# Designing a minibinder against a bS18 acetyltransferase

The binder covered a patch of strands, flanked by a helix and several loops, on the [ribosomal protein bS18]-alanine N-acetyltransferase from Chloroflexota. This surface mixed aromatic, aliphatic and charged side chains.

Target sequence: MEIPDIQKVLEIDQSSFPNPWSKNAYEYEINQNLNSRPWVGIVNENEKEKILAFAVFWNILDEVHIGTFAVHTGYRNLRIGSYFLGKLLSISKNEGMVRALLEVRESNSFAIRLYESFGFQIDGIRKKYYRDNRENAILMSASLLENKRLDEFT

Starting binder, 76 residues: MIKILRVKNVSKPMIEFILRRQLGDAEILSVDEKRPRVVARLRASPEDLERFRKYMERMAEYFRRKNGMIVEFELN

The two are predicted to dock like this:
């Protein structure tokens, strides 16, 4: 993810989440946070590049944290999400990360199924976390060390 | 017990993520971006706050060692 990508990332973020990140937050992750891994997923469509997905991962100690992850609403299916997530988790494993952690809205069954397909398991609940509707956050984690599905993305 | 966390060189989304993971059942009252800092107001037990302080110290040392990034924080 580069500074010129932020406008399209914000469009996806705003259409995907009720509480999107600010432009300043993405700028900080790109320019100042050396432990950040801000990614975009790009496809060539009609000889033009189109951003279909984005993510921000954080490397802290031996764990990678999925701060945000989204696929463009017009292209949401398990295949695009699985490919992007699998590539990013494989990169994180190759950087020496041994676990991945995230949080997700309890109502987001699609995302929860996607994460479960990569070996994520529920390890906690934070009640009334999301201020817009007081929805619970589901905390999930996965091992990267013995994750055979990640071999598909090496 | 209500405490105020002030952090420099960590983004608001990253602080929110760390708070959820490290503070257990603690209550996050507010998180505000007040450049150059992120300011959070927390209600938590002394035990949860001490565990959180130790985590922040480990994270700050990790960032400094890994790439020289200086994370400064106060928890009062």
């Amino acid at each position: 993810m580069e500074i010129p990508d932020i406008q399209k990332v914000l469009e996806i973020d705003q259409s995907s989440f009720p509480n999107p990140w600010s432009k300043n937050a993405y700028e900080y992750e790109i320019n100042q946070n050396l432990n950040s891994r801000p990614w975009v997923g790009i496809v060539n469509e009609n000889e033009k590049e189109k951003i279909l997905a984005f993510a921000v991962f954080w490397n802290i100690l031996d764990e990678v944290h999925i701060g945000t992850f989204a696929v463009h609403t017009g292209y949401r299916n398990l295949r695009i999400g699985s490919y992007f997530l699998g590539k990013l988790l494989s990169i994180s494993k190759n950087e020496g990360m041994v676990r991945a952690l995230l949080e997700v809205r309890e109502s987001n069954s699609f995302a929860i199924r996607l994460y479960e397909s990569f070996g994520f398991q529920i390890d906690g609940i934070r009640k009334k976390y999301y201020r817009d509707n007081r929805e619970n956050a589901i905390l999930m984690s996965a091992s990267l060390l013995e994750n055979k599905r990640l071999d598909e993305f090496t | 017990m209500i405490k105020i966390l002030r952090v420099k060189n960590v983004s608001k989304p990253m602080i929110e993520f760390i708070l959820r993971r490290q503070l257990g059942d603690a209550e996050i009252l507010s998180v505000d971006e007040k450049r150059p800092r992120v300011v959070a107001r927390l209600r938590a037990s002394p035990e949860d706050l001490e565990r959180f302080r130790k985590y922040m110290e480990r994270m700050a040392e990790y960032f400094r060692r890994k790439n020289g990034m200086i994370v400064e924080f106060e928890l009062n």

All structures and binding outcomes here came from computation, and none was measured. Mutations were made in the binder, and each mutant was compared with the incumbent, the best design so far.

## 1. V10Y+R21H

Loop residue V10 made a backbone hydrogen bond to target Y28. R21, on helix 1, lay against target L101, hydrogen-bonded to the backbone of L102 and M140, and formed a salt bridge with D123.

The predicted consequence was weakened binding. No reliable pose emerged, and neither mutation could be blamed alone.

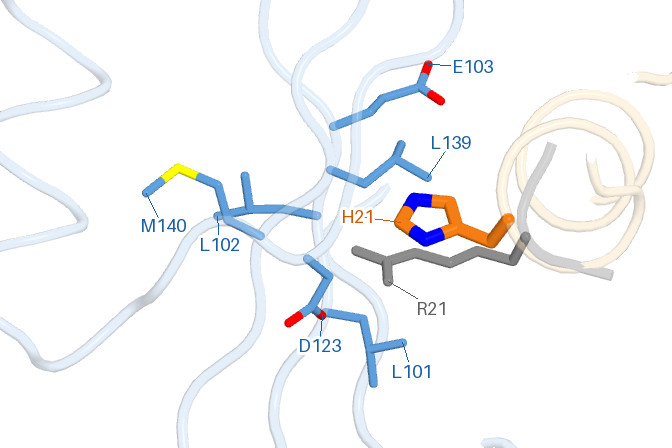
R21H near target L101, D123 and M140, with the old side chain gray, the new one orange and target residues blue. Only one of the repeated predictions is pictured each time, with dashes for its possible hydrogen bonds; a bond that most other predictions lack is treated as absent in the text.

## 2. F63V

F63, on helix 2, rested against target N35 and I60.

With F63V present, the modelled hold loosened. The binder could not be placed confidently, perhaps because valine was too short to fill the ring's space.

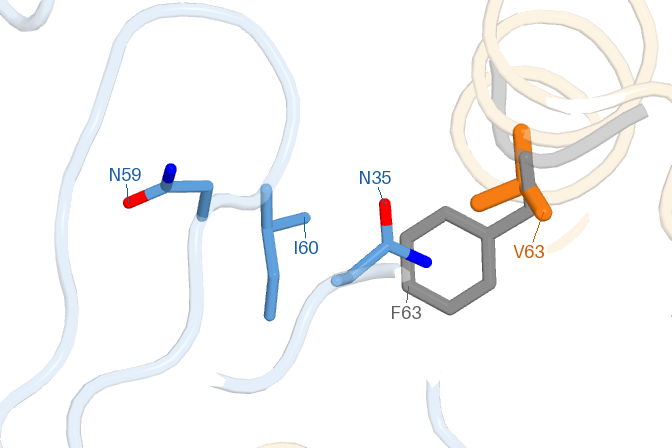
F63V beside target N35, N59 and I60.

## 3. F17I+F63L

F17, on helix 1, nestled among target W58, H65, L101, L102 and E103, while F63 met target N35 and I60.

Once both were replaced, the binder was predicted to bind more loosely, with no dependable pose. Losing either ring, or both, could have been responsible.

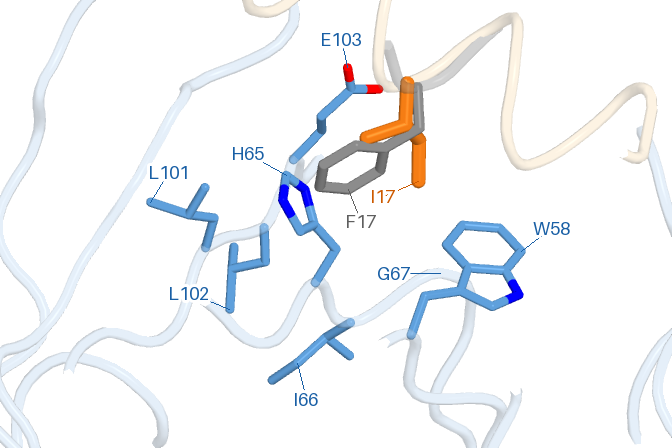
F17I among target W58, H65, L101 and E103.

## 4. N9Q

Loop residue N9 hydrogen-bonded through its backbone to target Y28.

The computed consequence was essentially preserved binding. Q9 kept the bond, which needed no particular side chain, although binder R21 and R35 lost hydrogen bonds. The incumbent stayed.

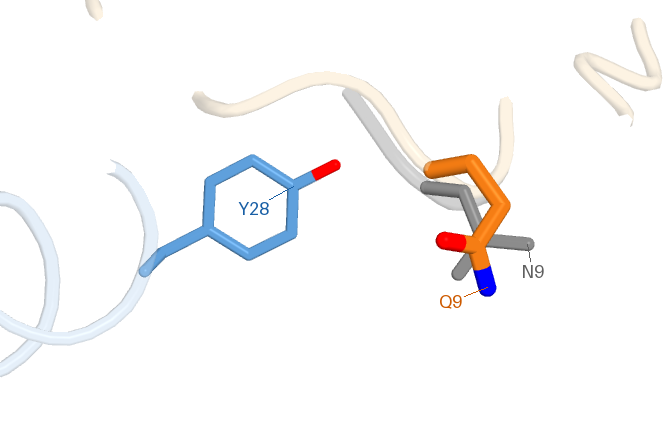
N9Q next to target Y28.

## 5. R35K+R58K

Binder loop residue R35 hydrogen-bonded to target N24, and R58, on helix 2, grazed target L61.

With both lysines present, the predicted hold stayed about the same. Each only brushed its partner, suggesting that the lost hydrogen bond had mattered little. Neither was kept.

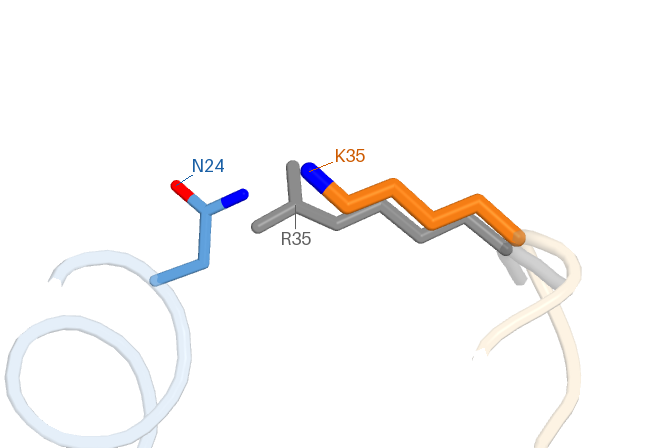
R35K near target N24.

## 6. Y55S

Y55, on helix 2, made only glancing contact with target I60, L61 and H65.

Once serine took its place, the binder was expected to bind more loosely, and its pose became uncertain. Such faint contacts did not explain this; the ring may have supported the binder's own fold.

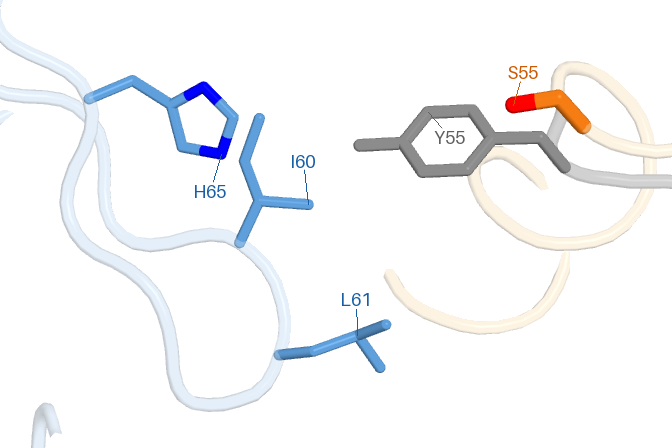
Y55S near target I60, L61 and H65.

## 7. G24I+E33P

Both binder residues sat in loops. G24 made a backbone hydrogen bond to target R126, and E33 skimmed target S22.

The predicted consequence was strengthened binding, and this mutant became the incumbent. I24 kept the backbone bond, P33 lay against target N24, and binder R21 now sat near the like charge of target R99. Both mutations could have stiffened their loops, but the pair could not show which helped.

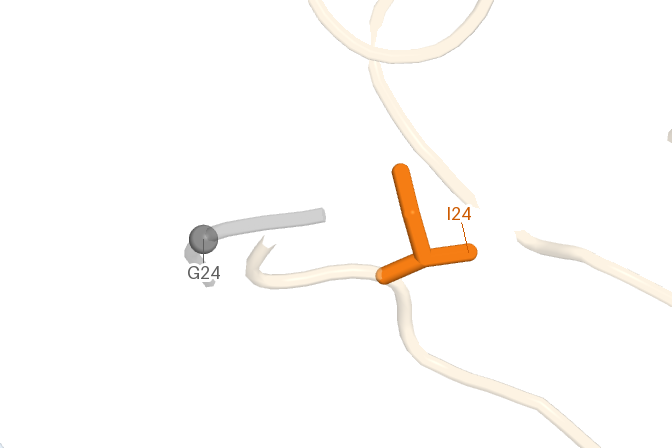
G24I, with the old binder laid onto the new pose and no target residue near enough to draw.

## 8. K66M

K66, on helix 2, lightly touched target N35.

With K66M present, the computed hold loosened. Methionine touched N35 just as lightly, so the contacts offered no explanation.

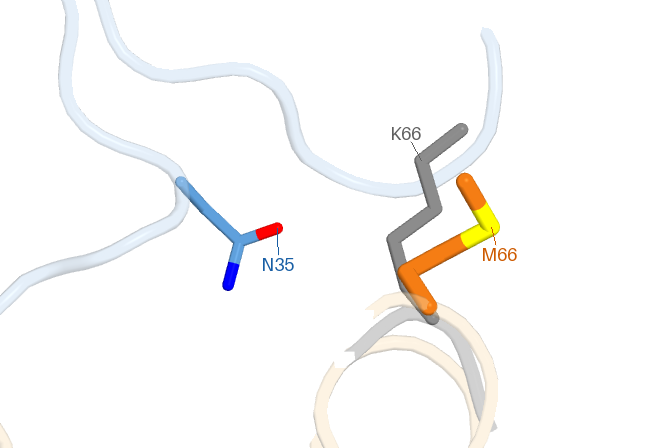
K66M near target N35.

## 9. F63M

In the incumbent, F63 still leaned on target N35 and I60.

Once methionine was adopted, the modelled binder bound far more loosely. M63 reached both partners, so contact alone seemed insufficient. As with valine, the missing feature was probably a broad, rigid ring.

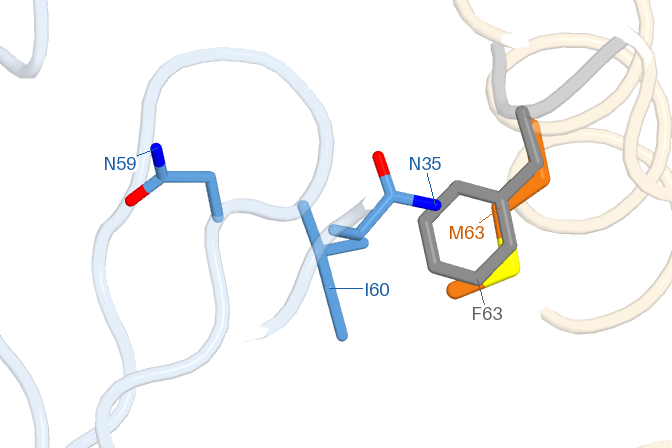
F63M beside target N35, N59 and I60.

## 10. R21W

Binder R21 lay against target L101, E103 and L139, forming a salt bridge with D123 but sitting close to positively charged R99.

The predicted consequence was stronger binding, and R21W joined the incumbent. Tryptophan covered target L101, E103, D123, L139 and M140. A broad nonpolar surface and relief from charge repulsion plausibly outweighed the lost salt bridge.

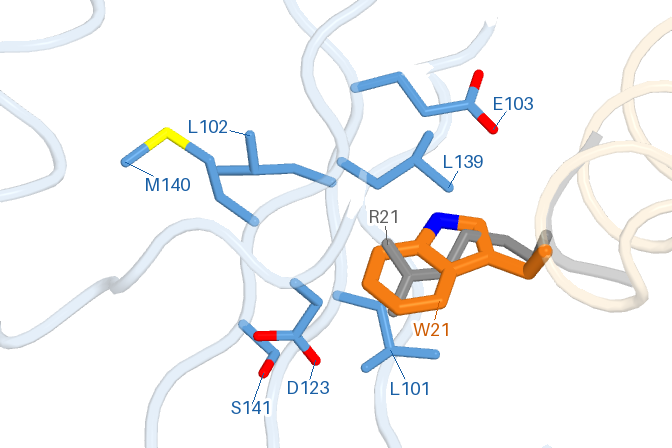
R21W among target L101, E103, D123, L139 and M140.

## 11. F17V+R58Y

F17 now touched target W58, H65, I66, G67 and L101 through E103, while binder R58 grazed target L61.

With both mutations present, the predicted hold loosened greatly. V17 retained only target W58, H65 and E103, and Y58 found no steady partner. An underfilled pocket at 17 was a likely cause, though the pairing left this unproven.

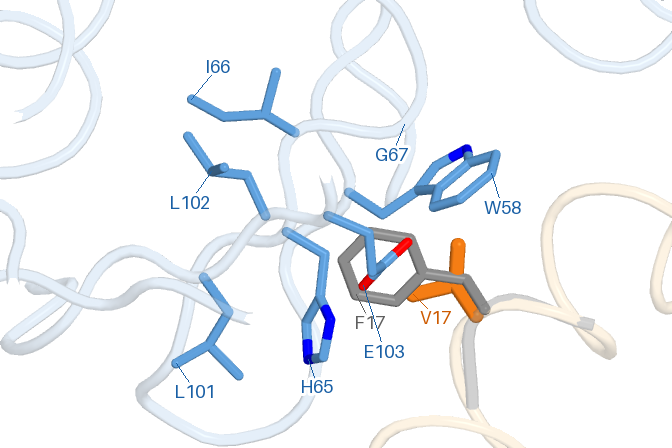
F17V among target W58, H65, G67, L101 and E103.

## 12. R20Y

R20, on helix 1, formed a salt bridge with target E103, a hydrogen bond with Y129 and a backbone hydrogen bond with R126.

Once tyrosine was adopted, the binder was predicted to bind more loosely. Y20 spread onto target A137 and L139 but lost the salt bridge and the Y129 bond. Those polar pairings were apparently worth more than the added packing.

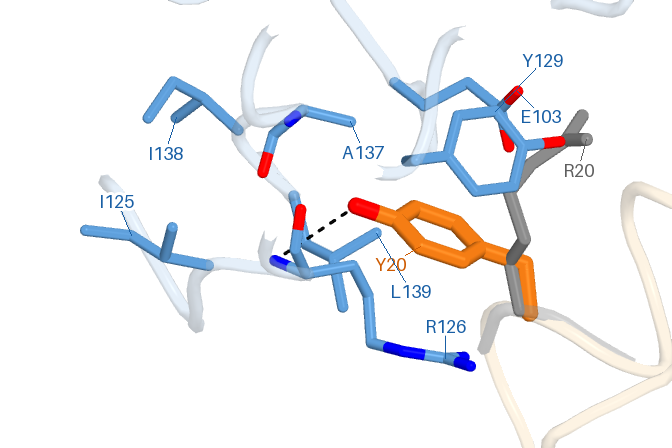
R20Y among target E103, R126, Y129, A137 and L139.

## 13. R35M

Binder R35 now only skimmed target Q32.

The computed consequence was roughly unchanged binding, and the incumbent stayed. Methionine skimmed the same residue, suggesting that this peripheral position did not need a charge.

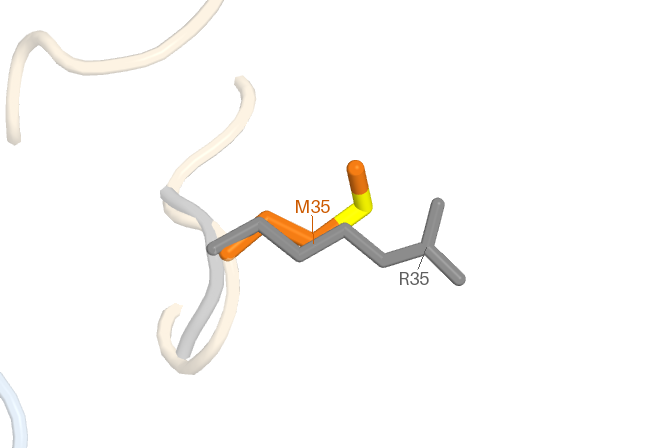
R35M, with no target residue near enough to draw.

## 14. M14K+M59I

M14, on helix 1, rested on target W58 and I60. M59, on helix 2, also met target I60.

With both present, the modelled hold loosened sharply. I59 still reached target I60, whereas K14 kept only W58. A charge on this hydrophobic patch was probably costly, but M59I may have contributed.

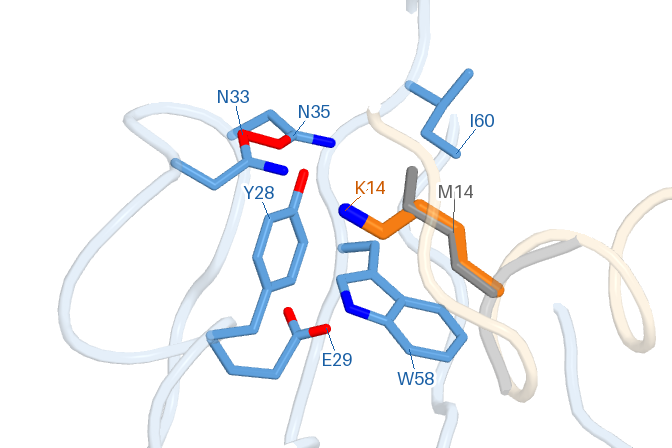
M14K near target N33, N35, W58 and I60.

## 15. P33E

Binder P33 lay against target N24, and this mutation restored the starting glutamate.

Once it was adopted, the binder was predicted to bind more tightly, making this the incumbent. E33 kept the packing and hydrogen-bonded to target S22 and N24, which proline's side chain could not do. In hindsight, G24I was the likelier source of the gain in mutant 7.

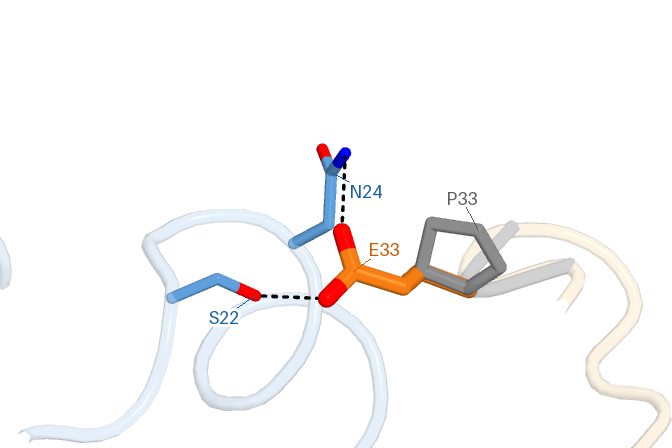
P33E beside target S22 and N24.

## 16. M14F

M14 still bridged target W58 and I60.

The predicted consequence was much weaker binding. F14 touched both, but neighboring binder P13 lost contact with target W58. Together with the lysine mutant, this suggested a site suited to a slim, uncharged side chain.

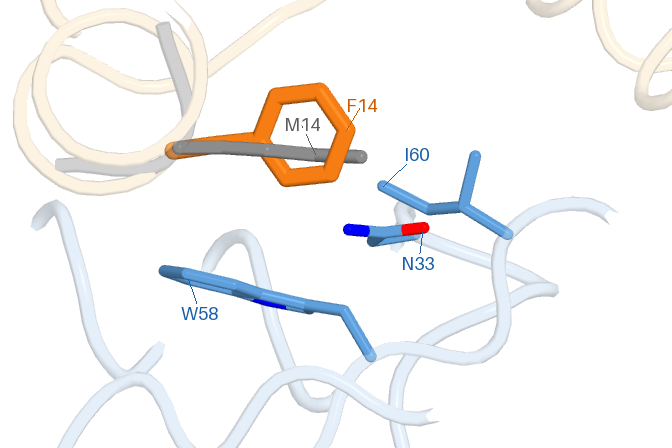
M14F near target N33, W58 and I60.

## 17. F63L

F63, against target N35 and I60, was now changed to leucine without an accompanying mutation.

With F63L present, the computed hold loosened. Leucine kept N35 but lost I60, again suggesting that aliphatic side chains could not replace this ring.

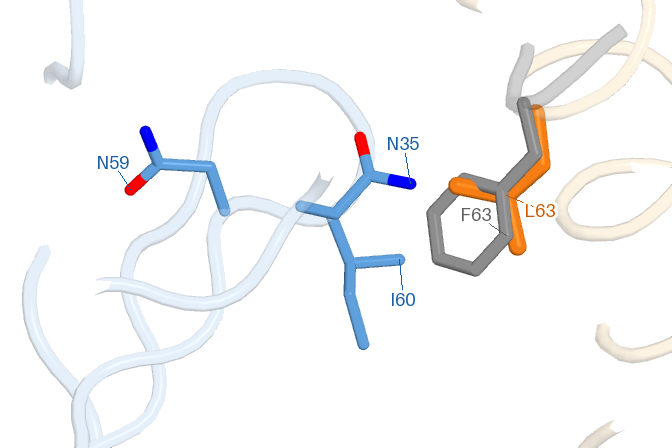
F63L beside target N35, N59 and I60.

## 18. N67I

Binder loop residue N67 touched target L34 and hydrogen-bonded to target N35.

Once isoleucine was adopted, the binder was expected to bind more loosely. I67 lay against both but could not make the hydrogen bond, a loss that new contacts nearby apparently failed to offset.

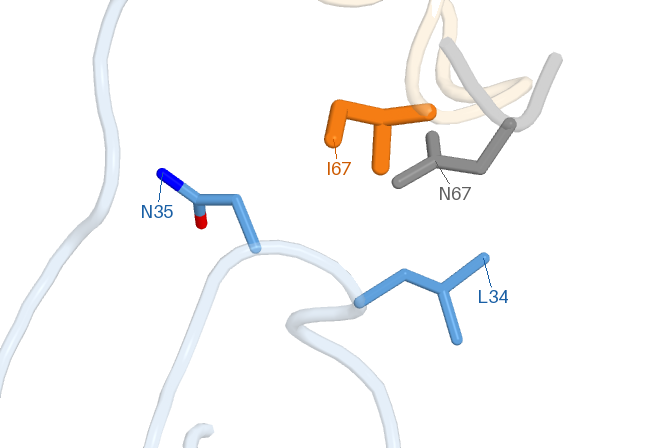
N67I beside target L34 and N35.

## The final design

The best design was mutant 15, which differed from the start by R21W+G24I. It was predicted to bind far better, with a confidently modelled interface.

Final binder: MIKILRVKNVSKPMIEFILRWQLIDAEILSVDEKRPRVVARLRASPEDLERFRKYMERMAEYFRRKNGMIVEFELN

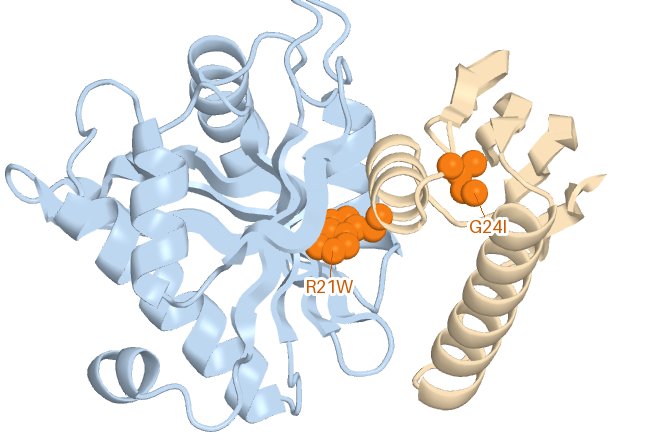
The final complex, with the target pale blue, the binder pale orange and side chains differing from the start as orange spheres.

## What the predictions favored

On helix 1, the predictions favored tryptophan at binder 21, over target L101, L139 and M140, and arginine at 20, paired with target E103 and Y129. Methionine suited 14, against target W58 and I60. F17 filled the pocket between target W58 and L101, although it was never changed alone. On helix 2, phenylalanine at 63 outperformed every replacement tried, with binder M59 and Y62 also surrounding target I60.

At the rim, the predictions favored hydrogen-bonding side chains: binder E33 for target S22 and N24, and binder N67 for target N35. Isoleucine at binder 24 probably helped, while binder positions 9 and 35 tolerated the changes tried.

The changes to avoid were shrinking the aromatic residues, putting a ring or probably a charge at 14, and trading polar pairings at 20 or 67 for packing alone. Binder Y55 and K66 were also best left in place, despite their faint contact with the target.